# Side-chain replacements at a nanobody interface with a nucleotidyltransferase domain

The surface covered by the nanobody combined an aromatic helical face, strands bearing acidic and aliphatic side chains, and a loop leading into a second aromatic patch. It belonged to a polymerase beta nucleotidyltransferase domain-containing protein from Bacteroidota. All structures were predicted, and every outcome was computed from them rather than measured.

Target sequence: MELLEANIEAIINLCQKHKVAKLYAFGSALNSGFNEESDVDFLVEFERHDISDFASNYFELQFALEDLLEREVDLIEYDAIRNPYFRDEVDETKELIYG

Starting nanobody: QVQLVESGGGLVQAGGSLRLSCAASGRIYRIDEMGWYRQAPGKQRELVAAIVLKTAIFYGDFVKGRFTISRGNAKNTVYLQMNSLSVEDTAVYYCAAQLIVKDEDGNYLGRGEDYWGQGTQVTVSS

Predicted structure:
């Protein structure tokens, strides 16, 4: 996706700063089509043992991505997905961005 | 401080219909998922229907077009319209949500705490 490619260096730097193990994009099944008003959906896995204040780390990453991409970002932690149908959908559609 | 308030369960004959409702209250910043899970005796809890993020709707395979989840006009409310009920639909139905909430200082309390209603019994008689 062109938006992510244009910002890939900044995204990598944010992932490193916030101890991200893997970052994926997903969402074609959750969005009817991507445009300038579309949210960006990310799936994240953290190196949790390296994070002392998880909640602050999580939201600082989300807001930094929103500032960078100039749109709302849904940052979803993979291990928190409870819904098995949603998990199956993201597993089939996700694309690795970092990690 | 977050509450899921649900209603609409009961006893119904096979082929009948019920409508469940659930409203979420509290200092909610974002709803990541809201919907319904059910648990019958001797079975594991399973998804019935959920709205995920803003627009994605998922149904359990057993629903087969018989149930419809929708948003209400009231803030943070979902409905489950259940048609063509059968004995196999007998279960406790739980409203469930994954929410992001803020405290009074504007700090987020973390991603995705699971919130559950008390559950409502749906009993389908033959």
């Amino acid at each position: 996706m062109e938006l992510l490619e244009a910002n890939i260096e900044a995204i990598i730097n944010l992932c490193q700063k916030h101890k991200v193990a893997k970052l994926y994009a997903f969402g074609s099944a959750l969005n009817s089509g991507f445009n300038e008003e579309s949210d960006v959906d990310f799936l994240v896995e953290f190196e949790r043992h390296d994070i002392s204040d998880f909640a602050s780390n999580y939201f600082e990453l989300q807001f930094a991505l929103e500032d960078l991409l100039e749109r709302e970002v849904d940052l979803i932690e993979y291990d928190a997905i409870r819904n098995p149908y949603f998990r199956d959908e993201v597993d089939e559609t996700k694309e690795l961005i970092y990690g | 401080q977050v509450q899921l308030v649900e209603s609409g369960g009961g006893l119904v004959q096979a082929g009948g219909s019920l409508r469940l409702s659930c409203a979420a209250s509290g200092r909610i910043y974002r709803i990541d998922e809201m919907g319904w899970y059910r648990q019958a005796p001797g079975k594991q809890r399973e998804l019935v229907a959920a709205i995920v993020l803003k627009t994605a709707i998922f149904y359990g395979d057993f629903v087969k077009g018989r149930f419809t989840i929708s948003r209400g006009n009231a803030k943070n409310t979902v409905y489950l319209q259940m048609n063509s009920l059968s004995v196999e639909d007998t279960a406790v139905y739980y409203c469930a949500a994954q929410l992001i909430v803020k405290d009074e200082d504007g700090n987020y309390l973390g991603r995705g705490e699971d919130y559950w209603g008390q559950g409502t019994q749906v009993t389908v008689s033959s």

Residues were numbered sequentially along each chain, without an antibody numbering scheme. On the target, the helical face ran from F54 to E66, the acidic residues included D39, D41, E72 and D74, and the loop at R82 and N83 led to Y85 and F86. Each step altered the running best, and its replacements were carried forward only where stated.

## The helical face and the neighbouring strands and loop

The first step replaced R with P at position 111 in CDR3, where the arginine had rested against target Y58. Predicted affinity rose, and the replacement was kept. Proline retained that contact and added target F54, suggesting that a compact nonpolar ring suited this aromatic surface better than a long, charged chain.

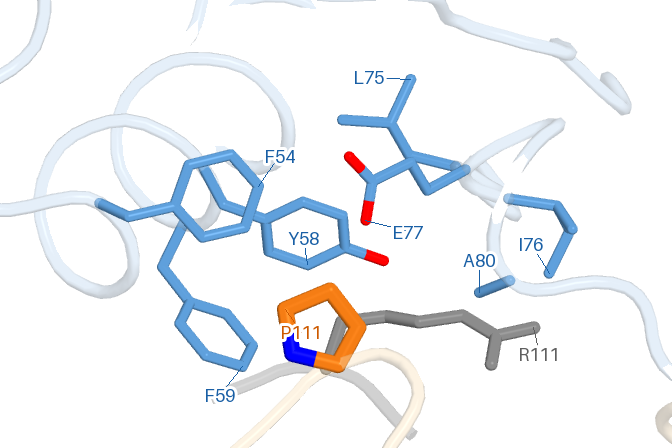
R to P at position 111 near target F54, Y58 and F59, with the old side chain gray, the new one orange and target residues blue. The close-ups each come from a single predicted structure, whose polar contacts are dashed; the text goes by what most predictions agree on, which may be fewer bonds.

In step 2, L became V at position 53, a CDR2 site lying against target I76 and F86. The predicted loss was large. No reliable bound arrangement emerged, so new contacts could not be assigned, although valine may have been too short to fill the space.

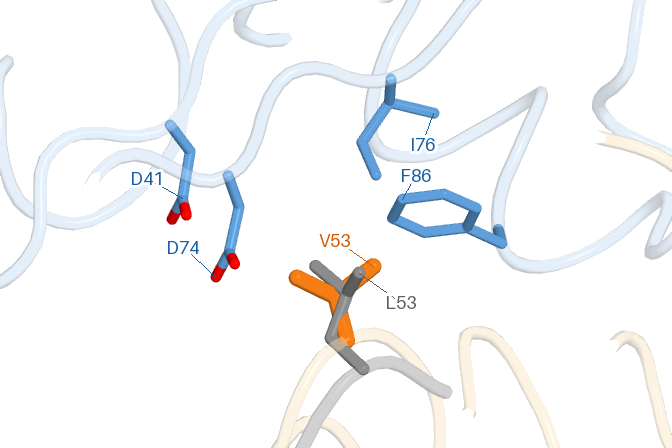
L to V at position 53, beside target D41, D74, I76 and F86.

Step 3 changed D to K at position 32 in CDR1, where the aspartate had made no consistent target contact. A large predicted gain brought lysine into the running best. It hydrogen-bonded to target Y58 and the L75 backbone and lay against I76. Nearby, binder R30 exchanged hydrogen bonds to target Y58 and Q62 for salt bridges to E66 and E72 and a bond to the V73 backbone. Both greater reach and charge reversal beside an acidic surface probably helped.

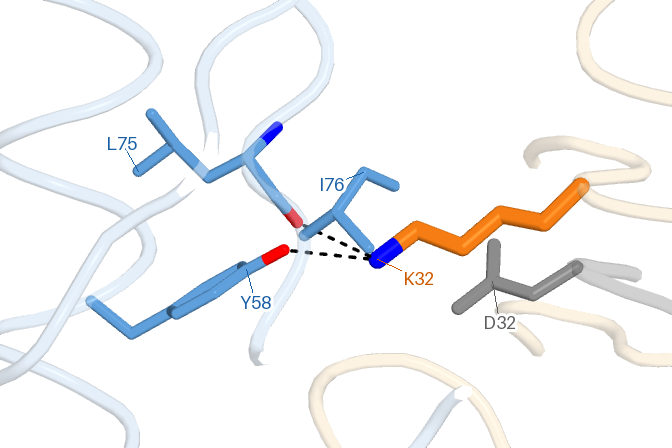
D to K at position 32, with target Y58, L75 and I76.

Binder E33, also in CDR1, formed a salt bridge with target R82 and both touched and hydrogen-bonded to N83. Replacing E with W at position 33 in step 4 caused predicted affinity to fall sharply. The complex could not be modelled with confidence, plausibly because the bulky indole disrupted a closely fitted polar site.

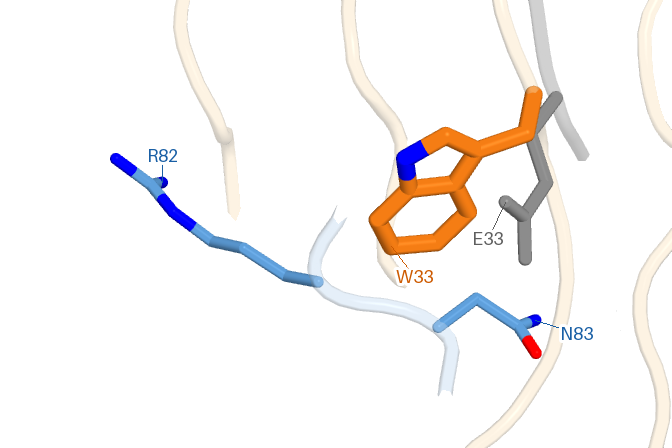
E to W at position 33, next to target R82 and N83.

## CDR3 and CDR1 around target F59 and F63

Step 5 combined Y to P at position 108 with G to I at position 110. The tyrosine had contacted target F59 and F63, whereas the glycine only grazed F59. Together they gave a predicted gain, and both were retained. Each kept its predecessor's contacts, while binder P111 extended onto target A55 and F59, and binder R30 settled against E72. The loop may have become better seated, but neither replacement could be credited alone.

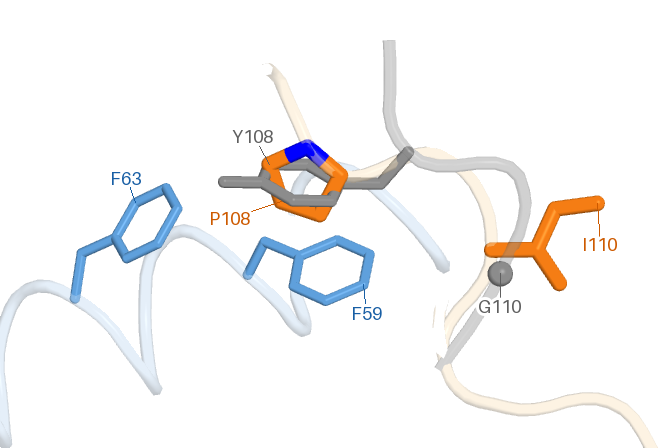
Y to P at position 108 and G to I at position 110, near target F59 and F63.

In step 6, Y was changed to R at position 29, a CDR1 residue that had skimmed target Q62 and F63. Predicted affinity fell. Arginine lay against F63, but binder R30 lost its packing with target E72, as did binder L53 with D41. Disturbance of these other residues may have outweighed the added contact.

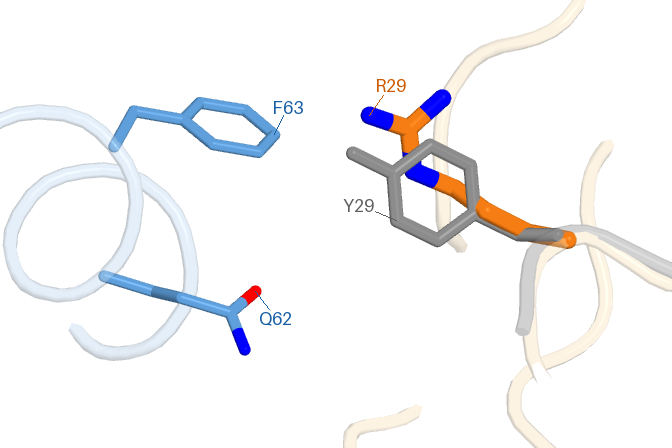
Y to R at position 29, beside target Q62 and F63.

Step 7 paired I to N at position 110, on the fringe of target F59, with P to L at position 111, which covered F54, A55, Y58 and F59. A large predicted loss followed. Both sites kept their partners, although binder P108 lost target F63. The contacts explained little of so large an effect; removing proline's backbone constraint was one possible cause.

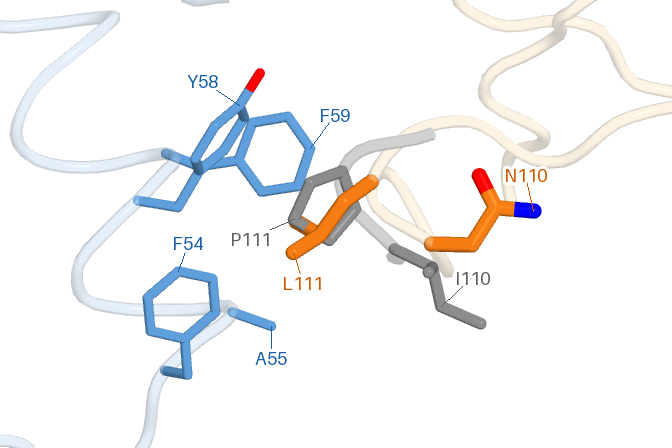
I to N at position 110 and P to L at position 111, with target F54, A55, Y58 and F59.

## The interface rim and the acidic patch

At position 59 in CDR2, step 8 replaced Y, which only brushed target Y85, with L. Predicted affinity was essentially unchanged, and the running best stood. Leucine made the same marginal contact, consistent with a side chain that contributed little.

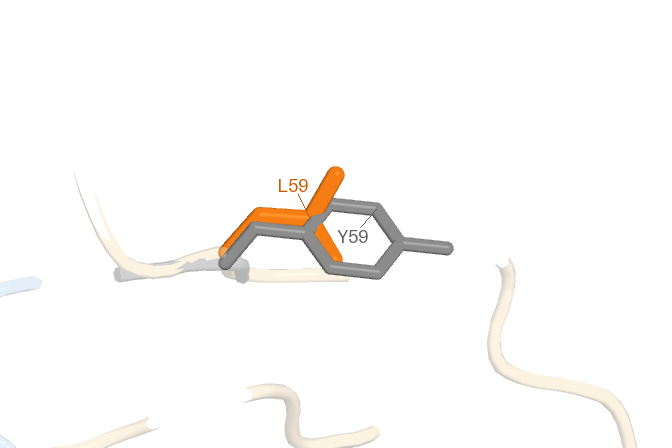
Y to L at position 59, with no target residue near enough to be drawn.

Step 9 combined L to V at position 53 with Y to K at position 59. The leucine now contacted target F26, D41, D74, I76 and F86, while the tyrosine remained at the edge of Y85. Predicted affinity fell steeply, and no dependable complex was obtained. Valine was the likelier cause, having produced a similar result alone.

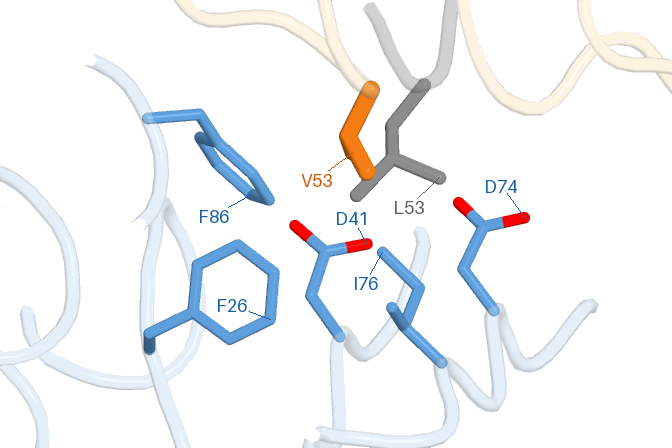
L to V at position 53, among target F26, D41, D74, I76 and F86.

Step 10 changed R to G at position 30 and P to Y at position 108. The arginine had formed salt bridges with target E66, E72 and D74 and bonded to the V73 backbone; the proline had covered F59 and F63. The result was a predicted loss. Glycine made no lasting contact, tyrosine lay against target A55, and binder L109 met F59, while binder L53 lost D41. Lost charge pairing and a rearranged CDR3 could both have contributed.

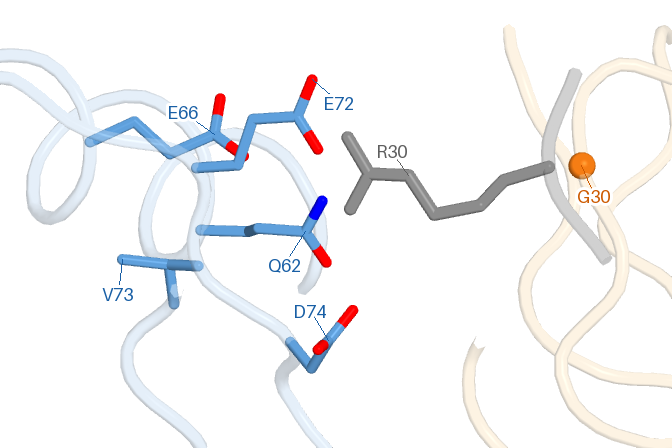
R to G at position 30, near target E66, E72, V73 and D74.

Binder I110 had only a glancing contact with target F59 when step 11 replaced I with R at that position. Predicted affinity held roughly level, and isoleucine stayed. Arginine merely skirted target A55 and F59, so its charge could probably remain in solvent.

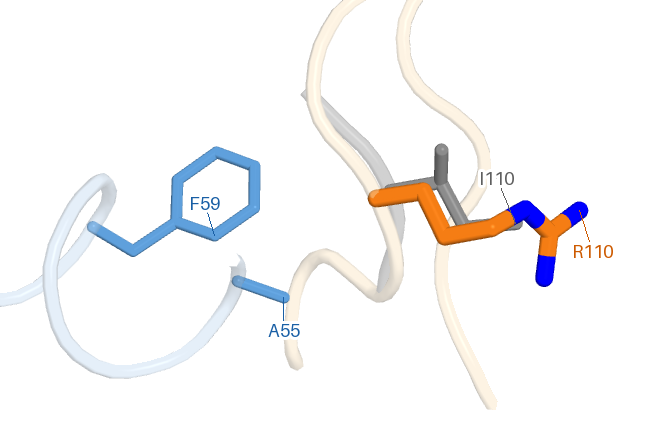
I to R at position 110, beside target A55 and F59.

## The patch from target R82 to E89

Step 12 replaced F with S at position 58 in CDR2, whose ring had rested on target Y85, F86 and E89. This brought a large predicted loss. Serine hydrogen-bonded to target N83, but the ring's contacts vanished and binder L53 lost F86. The polar bond apparently could not compensate for the missing aromatic surface.

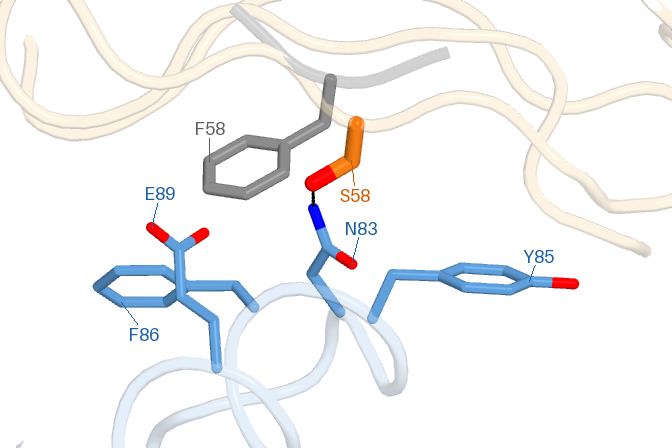
F to S at position 58, with target N83, Y85, F86 and E89.

The same ring was replaced in step 13, by F to A at position 58. Predicted affinity again dropped sharply. Alanine scarcely reached target N83 and Y85, suggesting that lost bulk, more than added polarity, accounted for the serine result.

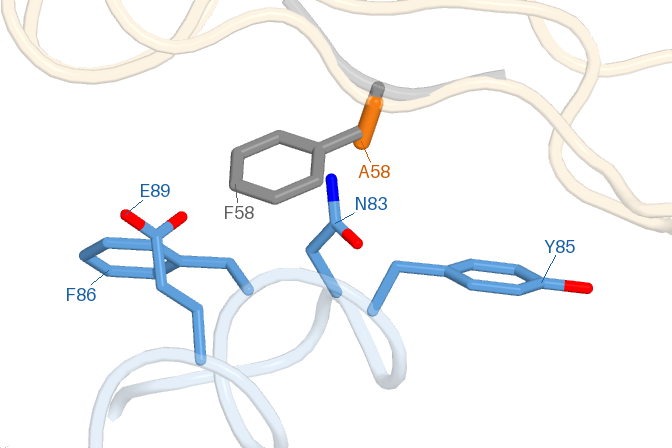
F to A at position 58, with target N83, Y85, F86 and E89.

Step 14 joined Y to F at position 59, bordering target Y85, with D to N at position 114, where the CDR3 aspartate formed a salt bridge with target R82. There was no appreciable predicted change, and neither was adopted. Phenylalanine remained peripheral and asparagine still lay against R82, so that salt bridge appeared dispensable.

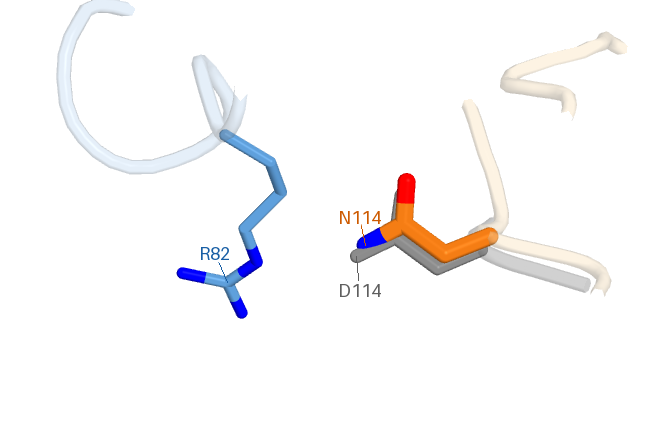
D to N at position 114, next to target R82.

## Contacts across the three CDRs

In step 15, R became K at position 30, the site engaging target E66, E72, D74 and the V73 backbone. Predicted affinity stayed about the same, and arginine was retained. Lysine kept only the salt bridge to D74, which suggested that positive charge mattered more than the full network.

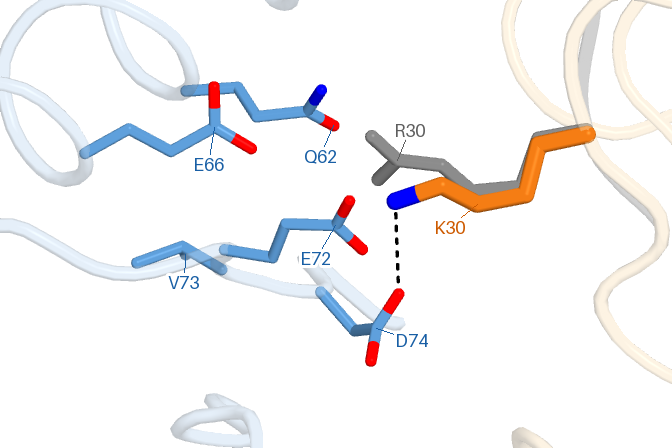
R to K at position 30, near target E66, E72, V73 and D74.

Step 16 introduced I to W at position 100, a CDR3 contact with target F59, and P to D at position 111, which lay on F54, A55, Y58 and F59. The pair produced a large predicted loss. Tryptophan reached target F59 and I76, but aspartate had no stable partner, and binder K32 lost its hydrogen bonds. New contacts from binder Y29, Q98 and I110 did not compensate. Charge on the aromatic face, crowding near K32, or both may have been responsible.

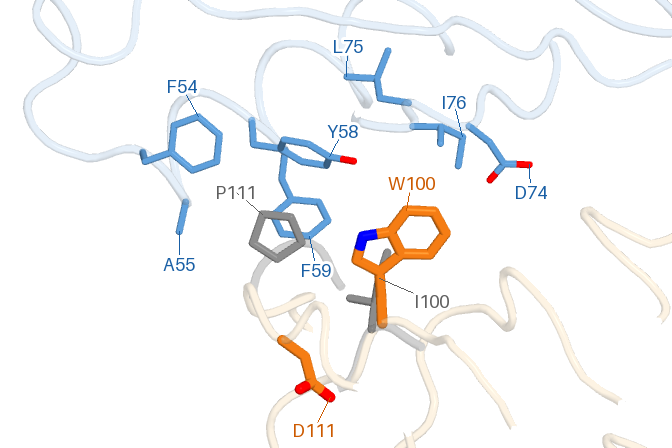
I to W at position 100 and P to D at position 111, with target F54, Y58, F59 and I76.

Step 17 changed F to Y at position 58, against target Y85, F86 and E89. The prediction hardly moved, leaving phenylalanine in place. Tyrosine preserved the packing and added a hydrogen bond to E89, so the ring itself seemed to be what counted.

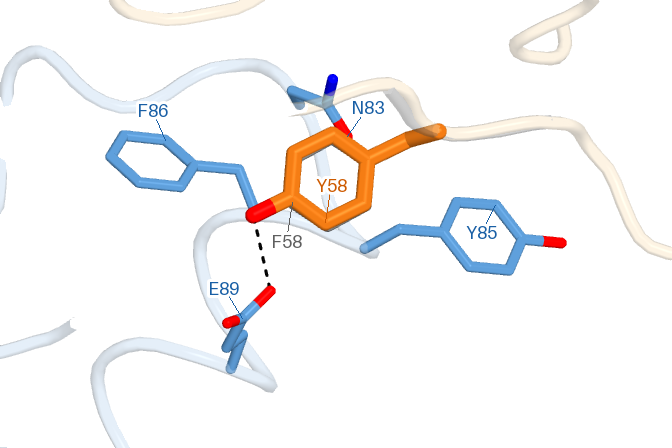
F to Y at position 58, beside target Y85, F86 and E89.

In step 18, L was replaced by I at position 53, amid target F26, D41, D74, I76 and F86. Predicted affinity fell greatly. Isoleucine touched the same residues, so the contacts offered no explanation. Like valine, however, it branches next to the backbone, and this shape may have fitted poorly regardless of size.

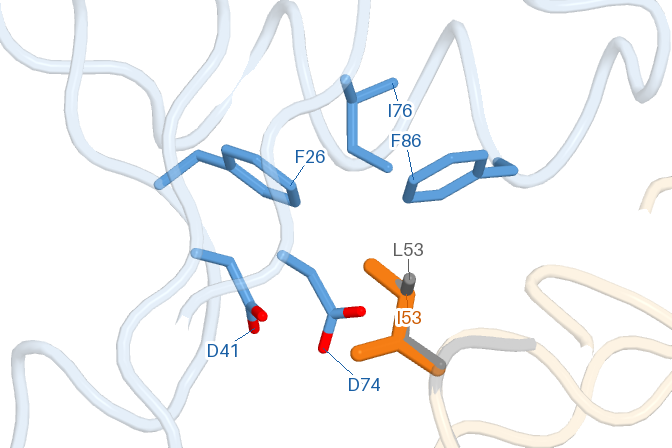
L to I at position 53, among target F26, D41, D74, I76 and F86.

Step 19 combined R to Y at position 30, facing target E66, E72 and D74, with P to L at position 108, on F59 and F63. The predicted loss was large. Tyrosine offered a hydrogen bond to D74 in place of the salt bridges, while leucine kept proline's partners. Binder I110 gained packing on the helix, but binder P111 lost target F54 and A55, and binder L53 lost D41. Charge removal and a shifted loop were plausible causes that could not be separated.

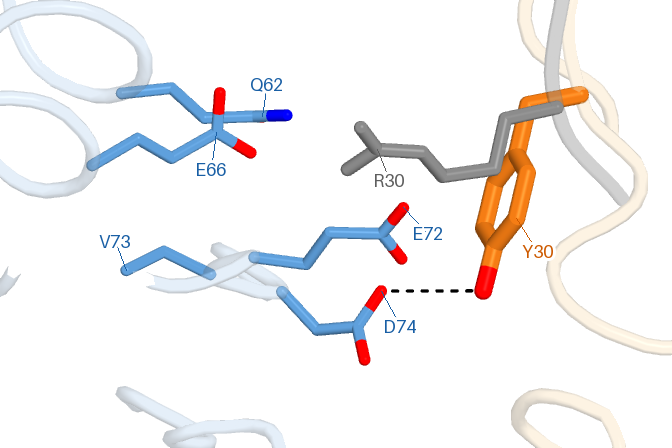
R to Y at position 30, near target E66, E72, V73 and D74.

## The assembled interface

The best design overall was that of step 5, a large predicted gain over the start. It carried D to K at position 32, Y to P at 108, G to I at 110 and R to P at 111.

Final nanobody: QVQLVESGGGLVQAGGSLRLSCAASGRIYRIKEMGWYRQAPGKQRELVAAIVLKTAIFYGDFVKGRFTISRGNAKNTVYLQMNSLSVEDTAVYYCAAQLIVKDEDGNPLIPGEDYWGQGTQVTVSS

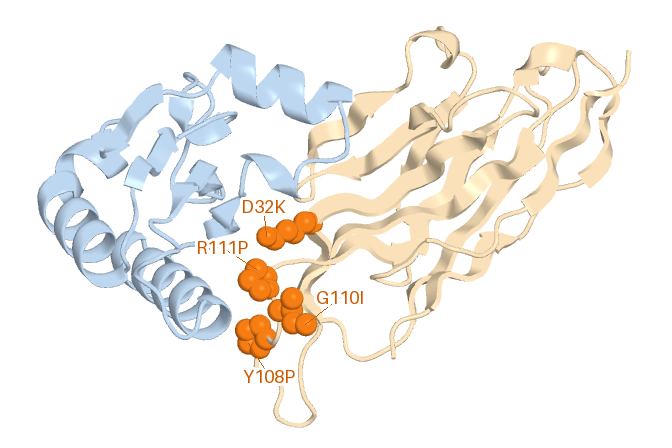
The whole final complex, with the target pale blue, the binder pale orange and side chains differing from the start as orange spheres.

The predictions favored positive charge in CDR1 facing the target's acidic region, with lysine at binder position 32 and arginine or lysine at 30. On the aromatic helix they favored proline at 111 and, less certainly because it was never changed alone, at 108. In CDR2 they favored leucine at 53 and an aromatic ring, F or Y, at 58. Glutamate at 33 was preferred to the only alternative tried, whereas positions 59, 110 and 114 tolerated some variation.

The predictions argued against valine or isoleucine at binder position 53, small residues at 58, tryptophan at 33 and arginine at 29. On the evidence of paired replacements, they also disfavored removing the positive charge at 30 or giving up the CDR3 prolines.